The target was a methyltransferase small domain-containing protein from Triparma.

Target sequence: MPKLSPSSYALQLSAASTLTKTLRCNLPTLSHFNYIDYSNFYEPSDDTFLMCDALSLDMPSHSPKRILELGSGSGCNIVHAACLCSPESCFALDVNPLAVEATLKTWEANEIEGVEFTVHRSDLLGKGTEAWWPSIDCVIFNPPYVPTPDEEVGGEGIEASWAGGEDGRRVIDRALPDIWKLLKVGGVLYMIVVDDNKPLELINKHSEEYGVEGSVLVRRQARNEFLSVLKMVKTR

Starting nanobody sequence: QLQLVESGGGLVQAGGSMRLSCAASRTYYLDVMGWHRQAPGKQRELVAKINSWMIYYADSVKGRFTISRDNTKNTVYLQMNSLKVEDTAVYYCAARRRRGIELYWGQGTQVTVSS

A model of the two together, with the target as the first chain:
């Protein structure tokens, strides 16, 4: 696969930004949460809603049967995908047990039928996920993409392993190789990034190393930064 | 470190108006911003919050309070009209970093509504 050039990438950013101005999908029901709940897991926010727009835009074109979300949080994105495509199975993973509970609550509140669902605690694609290799059609990933100063990275344990690092890519770089093992050929990853993550480099690195085709699907300004959803397709 | 600084509080007569401001010390990777208040002897409660998609108001302030923000300055405002004695409280600005769970709080500003 030829590398994506800086000029082609710039055209993708411009086109995605223009298209995204026309997008405002309907969200799943989230009225079952109150403000106290959002002290326990990540509140649906600009990145969550941009992902919902991306899924509404693109998932119908390939209608995935087995969908997995890494870092499901409130469950907003995996529930949206299920409502949109009526897949055979959905799987949700989160390191935070309170997010696992929240995801299940959102699934139940939206009255999804005919879709098998599991949600459980996991640190990214931890032990036991090898049973899914290579059976997943679509992965949804809203990673901890925020760059972290060195002083915040210096801890031990789960907090240190989830810190974003200098380019905000520490967790992304740890997760992507395992995601490629998880996906079928032709499988799709939807991933939130910010410009600080250097998405052009990331696309080209994984294209060269893993035969993945990457593009910018949607892009929206959120306060002082731009959010993008990358679509990355496993080609071999 | 992220710091939130409230301003604009003080004493006002019932029926009057007051505008609160909250400035964040850092300009990037902030997410939800909002206002909470704590009246004497009561628990802190959410008054209003704003993100890119939605504005929320507590029922007790709907139609009287307006939250707004200046995206270029990381500043959020609370315009409070038709003030009642029951609005007397310390008002706290709150914010959350993108991808974070923890709320960051300002020091609070006292609003006192006299009859």
């Amino acid at each position: 696969m030829p590398k994506l050039s800086p000029s082609s990438y710039a055209l993708q950013l411009s086109a995605a930004s223009t298209l995204t101005k026309t997008l405002r999908c309907n969200l799943p029901t989230l009225s079952h949460f109150n403000y106290i709940d959002y002290s326990n897991f990540y509140e649906p926010s600009d990145d969550t809603f941009l992902m919902c727009d991306a899924l509404s835009l693109d998932m119908p074109s390939h209608s995935p049967k087995r969908i997995l979300e890494l870092g499901s949080g409130s469950g907003c994105n995996i529930v949206h995908a299920a409502c949109l495509c009526s897949p055979e199975s959905c799987f949700a993973l989160d390191v935070n047990p309170l997010a696992v509970e929240a995801t299940l609550k959102t699934w139940e509140a939206n009255e999804i039928e005919g879709v098998e669902f599991t949600v459980h605690r996991s640190d990214l694609l931890g032990k036991g996920t090898e049973a899914w290799w290579p059976s997943i059609d679509c992965v949804i990933f809203n990673p901890p993409y925020v760059p972290t100063p060195d002083e915040e990275v210096g801890g031990e344990g789960i907090e240190a392993s989830w810190a974003g690092g200098e380019d905000g890519r520490r967790v992304i770089d740890r997760a992507l190789p395992d995601i490629w093992k998880l996906l079928k050929v032709g499988g799709v990853l939807y991933m939130i990034v910010v410009d600080d993550n250097k998405p052009l480099e990331l696309i080209n690195k994984h294209s060269e190393e893993y035969g993945v085709e990457g593009s910018v699907l949607v892009r929206r300004q959120a306060r002082n930064e731009f959010l993008s959803v990358l679509k990355m397709v496993k080609t071999r | 470190q992220l710091q939130l600084v409230e301003s604009g509080g003080g004493l006002v007569q019932a029926g009057g108006s007051m505008r609160l401001s909250c400035a964040a010390s850092r300009t990037y990777y902030l997410d939800v911003m909002g206002w909470h208040r704590q009246a004497p002897g009561k628990q802190r409660e959410l008054v209003a919050k704003i993100n890119s998609w939605m504005i929320y108001y507590a029922d007790s302030v709907k139609g009287r309070f307006t939250i707004s923000r200046d995206n270029t300055k990381n500043t959020v405002y609370l315009q409070m009209n038709s003030l009642k004695v029951e609005d007397t409280a310390v008002y706290y600005c709150a914010a959350r970093r993108r991808r974070g769970i923890e709320l960051y709080w300002g020091q609070g500003t006292q609003v006192t509504v006299s009859s």

Every structure and binding outcome described here was computed rather than measured.

Round 1 introduced Y29A and G100A (numbered sequentially along the chain), and predicted binding was looser than for the starting design, which remained the running best. Binder Tyr29, in CDR1, had rested against target Val146, Pro147, Val194 and Glu225 and hydrogen-bonded to Asp196. Alanine kept none of these contacts. Their loss probably outweighed the new contact between binder Ala100 and target Trp162, although neither mutation was tested alone.

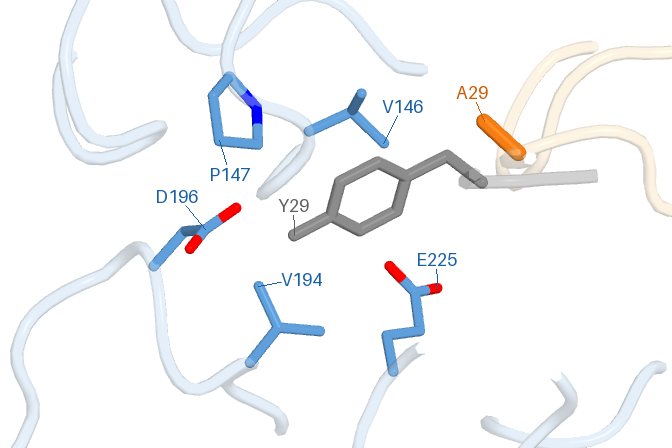
Y29A beside target Val146, Pro147, Val194, Asp196 and Glu225, with the old side chain gray, the new one orange and target residues blue. Dashes in these pictures mark polar contacts in a single prediction; the text counts only contacts that most of the models share.

With Y29V and N51W in round 2, the binder was expected to bind less tightly than the running best. Binder Trp51 reached target Pro44 and Phe49, but Val29 touched only target Glu225. Valine presumably lacked the reach and the hydroxyl that let tyrosine span this partly nonpolar, partly acidic patch.

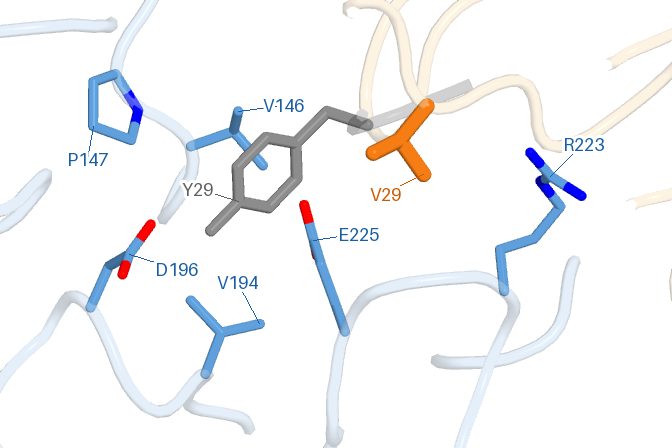
Y29V beside target Val146, Pro147, Val194, Asp196 and Glu225.

Round 3 considered R99Y and I101Q, which greatly lowered predicted affinity. In CDR3, Arg99 had formed a salt bridge with target Asp47 and hydrogen bonds to the backbone of Asn142 and Pro143, while binder Ile101 lay against target Ser39, Asn40 and Phe41. The variant could not be placed reliably, so a need for the lost charge or nonpolar surface remained an inference.

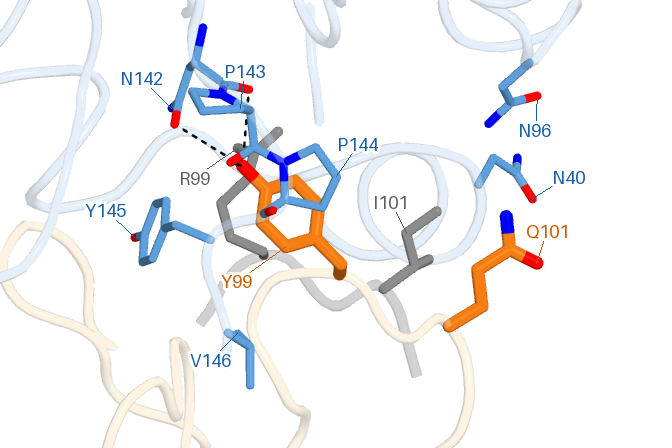
R99Y and I101Q near target Asn40 and the stretch from Asn142 to Val146.

Round 4 introduced L30Y, and predicted binding was tighter, making this the running best. Binder Tyr30 only grazed target Arg223, to which the Leu30 backbone had hydrogen-bonded. The benefit may have been indirect: binder Tyr28 settled against target Asn224 and Glu225, and binder Asp31 no longer sat near the similarly charged target Asp46.

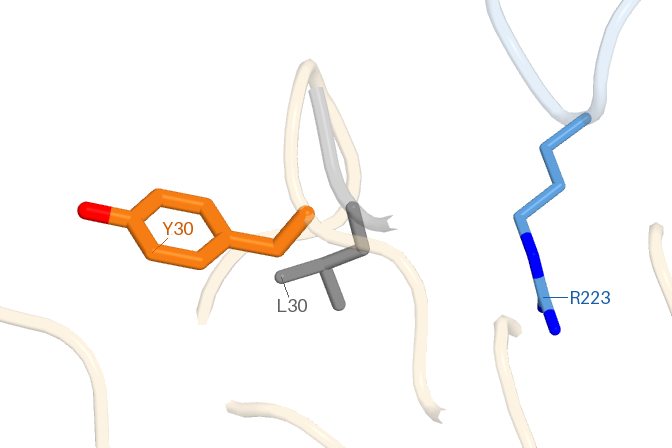
L30Y beside target Arg223.

With D31E and R96H in round 5, the binder was expected to bind much less tightly. Binder Asp31 had formed a salt bridge with target Arg223, and binder Arg96 another with target Glu43. A longer acid and a shorter, mostly neutral histidine could have disturbed either pair, but no dependable model emerged to show which.

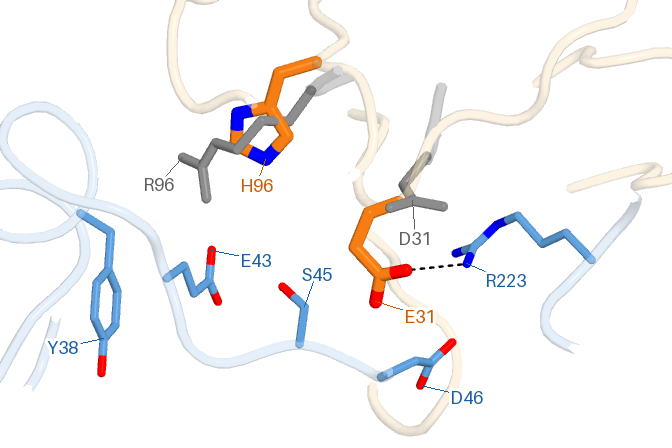
D31E and R96H near target Tyr38, Glu43, Ser45, Asp46 and Arg223.

Round 6 considered R97H, which sharply lowered computed affinity. Histidine preserved the packing against target Trp162 but lost arginine's hydrogen bond to the Pro147 backbone, and several CDR1 contacts also disappeared. Touching the tryptophan was apparently insufficient without arginine's long reach or charge.

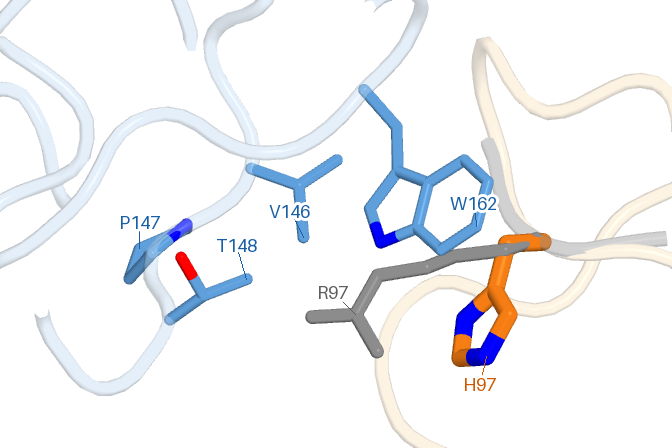
R97H beside target Val146, Pro147, Thr148 and Trp162.

Round 7 combined Y29N and R98Y, and predicted binding was far looser than for the running best. Binder Arg98 had lain along target Tyr145 and Val146 and paired with Glu225. The mutations removed both that positive charge and the Tyr29 ring. Either loss could have mattered, and the modelled complex was too uncertain to interpret.

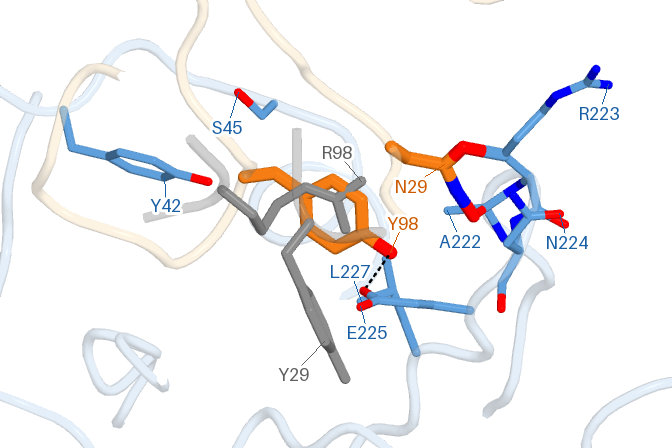
R98Y and Y29N near target Tyr42, Ser45, Arg223, Asn224 and Glu225.

With R96S in round 8, the binder was expected to bind much less tightly. The salt bridge to target Glu43 vanished, and the short, neutral serine found no lasting partner. Because this mutation stood alone, it suggested that a long cationic side chain mattered here, consistent with round 5.

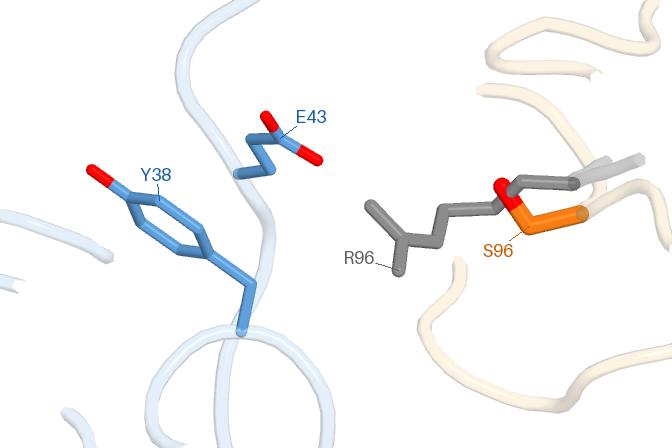
R96S beside target Tyr38 and Glu43.

Round 9 considered R97G, and predicted affinity fell steeply. Glycine had no side chain to offer target Pro147 or Trp162 and may also have made CDR3 more flexible. No trustworthy binding arrangement was found, but the result agreed with round 6 in favoring arginine.

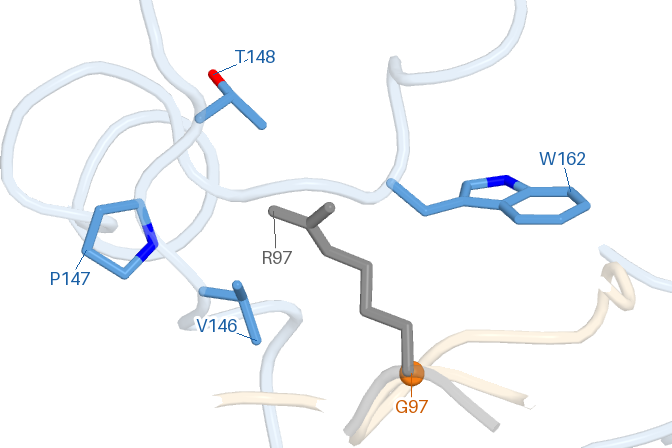
R97G beside target Val146, Pro147, Thr148 and Trp162.

Round 10 combined Y30L and M33E, and predicted binding was looser. Binder Met33 had only brushed target Glu43, whereas Glu33 put a second negative charge beside it. Repulsion was a plausible cause, but Y30L also undid round 4 and left Leu30 without a persistent contact.

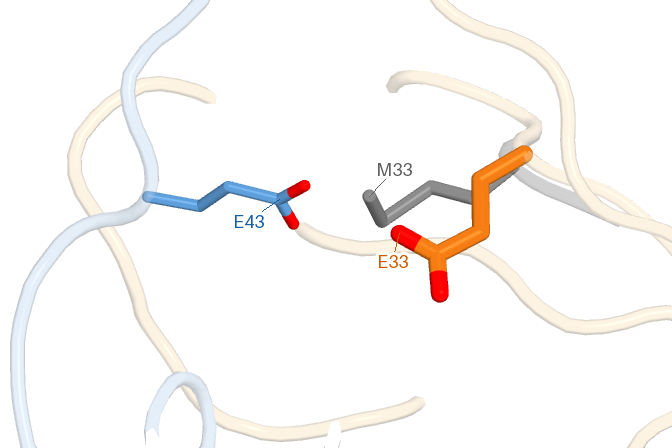
M33E beside target Glu43.

With G100S and I101N in round 11, the binder was expected to bind far less tightly. Binder Gly100 had skimmed target Tyr42, Ser161 and Trp162, while Ile101 nestled against target Ser39, Asn40, Phe41 and Ile158. Serine may have crowded the loop, or asparagine may have suited the nonpolar neighbors poorly. The uncertain model could not distinguish these explanations.

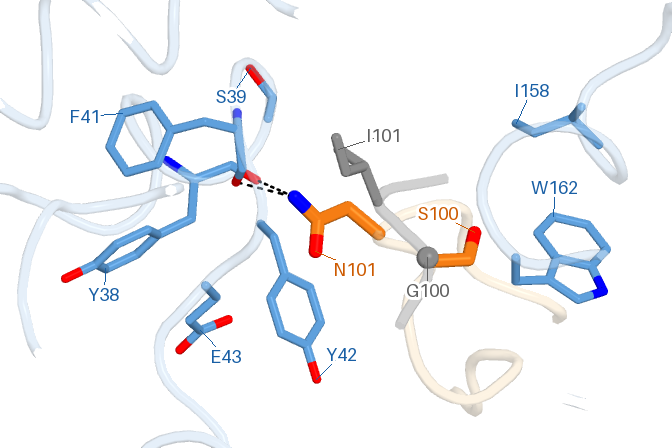
I101N and G100S near target Ser39, Phe41, Tyr42, Ile158 and Trp162.

Round 12 considered Y28K and R98M, which lowered modelled affinity, so the L30Y variant remained the running best. Binder Lys28 gained a salt bridge to target Asp196. Binder Met98 packed against target Tyr145 and Glu225 but could not reproduce arginine's salt bridge to the latter. The new charge pair apparently did not repay the combined losses.

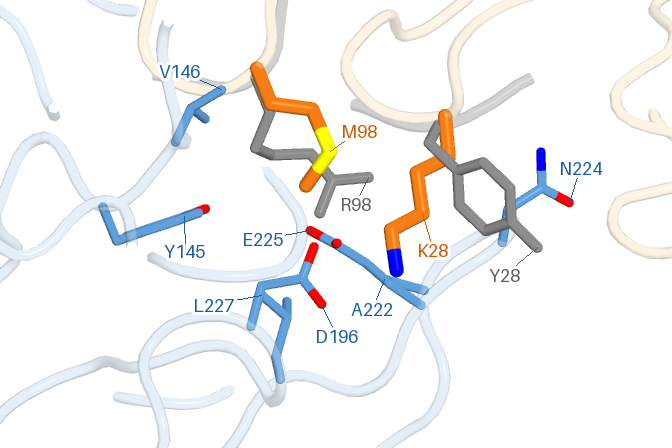
R98M and Y28K near target Tyr145, Val146, Asp196, Asn224 and Glu225.

Round 13 combined N51S and W53L in CDR2, and predicted binding was tighter, so both entered the running best. Binder Asn51 had scarcely reached target Phe49, whereas Ser51 hydrogen-bonded to target Glu43. Binder Trp53 had leaned on target Arg24, Leu27 and Phe49; Leu53 kept Phe49 and met Tyr38, Glu43 and Pro44. The whole binder shifted, bringing its Met54 against target Tyr38. The smaller side chains may together have allowed a better seating.

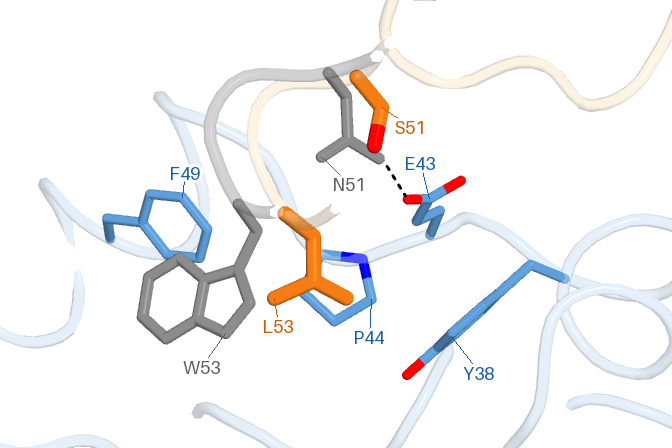
W53L and N51S near target Tyr38, Glu43, Pro44 and Phe49, with the old binder superimposed on the new pose.

With Y30L and V32S in round 14, the binder was expected to bind more tightly, and both were carried forward. The Leu30 backbone regained its hydrogen bond to target Arg223, while binder Tyr29 and Arg99 gained contacts with target Tyr145 and Pro143, respectively. Neither valine nor serine at binder position 32 engaged the target consistently, so the contacts explained little. Given rounds 4 and 10, the preference at position 30 may have depended on its surroundings.

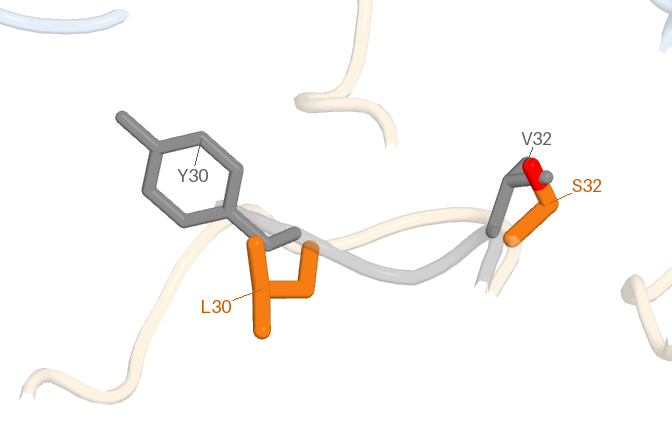
Y30L and V32S, with no target residue close enough to be drawn.

Round 15 considered K49E, which greatly lowered predicted affinity and was not retained. Binder Lys49 had formed a salt bridge with target Glu43, whereas Glu49 made no sustained contact. Reversing the charge presumably removed an important attraction to this acidic loop.

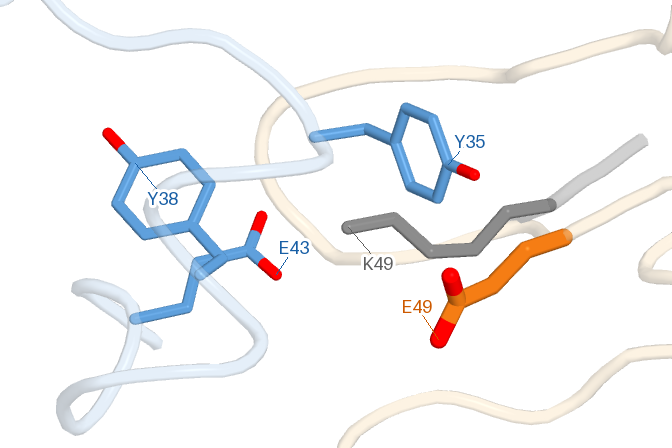
K49E beside target Tyr35, Tyr38 and Glu43.

The best design overall came from round 14. It differed from the start by V32S, N51S and W53L and was predicted to bind far better, with a confidently modelled interface.

Final sequence: QLQLVESGGGLVQAGGSMRLSCAASRTYYLDSMGWHRQAPGKQRELVAKISSLMIYYADSVKGRFTISRDNTKNTVYLQMNSLKVEDTAVYYCAARRRRGIELYWGQGTQVTVSS

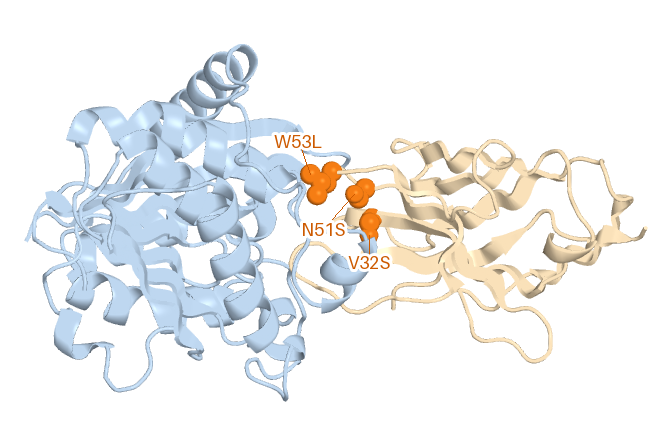
The whole final complex, with the target pale blue, the binder pale orange and side chains that differ from the start as orange spheres.

Taken together, the predictions favored tyrosine at binder position 29, spanning target Val146, Pro147, Val194 and Asp196, and positive side chains facing the target's acids: Lys49 toward Glu43, and Arg98 toward Asp46 and Glu225. They also favored keeping binder Arg99 against the target backbone at Asn142 and Pro143, and nonpolar Ile101 beside target Phe41, although positions 29, 98, 99 and 101 were changed only in double mutants. Replacing binder Arg96 or Arg97 alone was very costly in the earlier pose, though neither held a steady contact in the final one.

In CDR2, the predictions favored small, polar Ser51 together with aliphatic Leu53, while the choice at position 30 appeared to depend on context. They disfavored acidic residues near target Glu43, smaller replacements for binder Tyr29, polar replacements for Ile101 and the loss of any CDR3 arginine.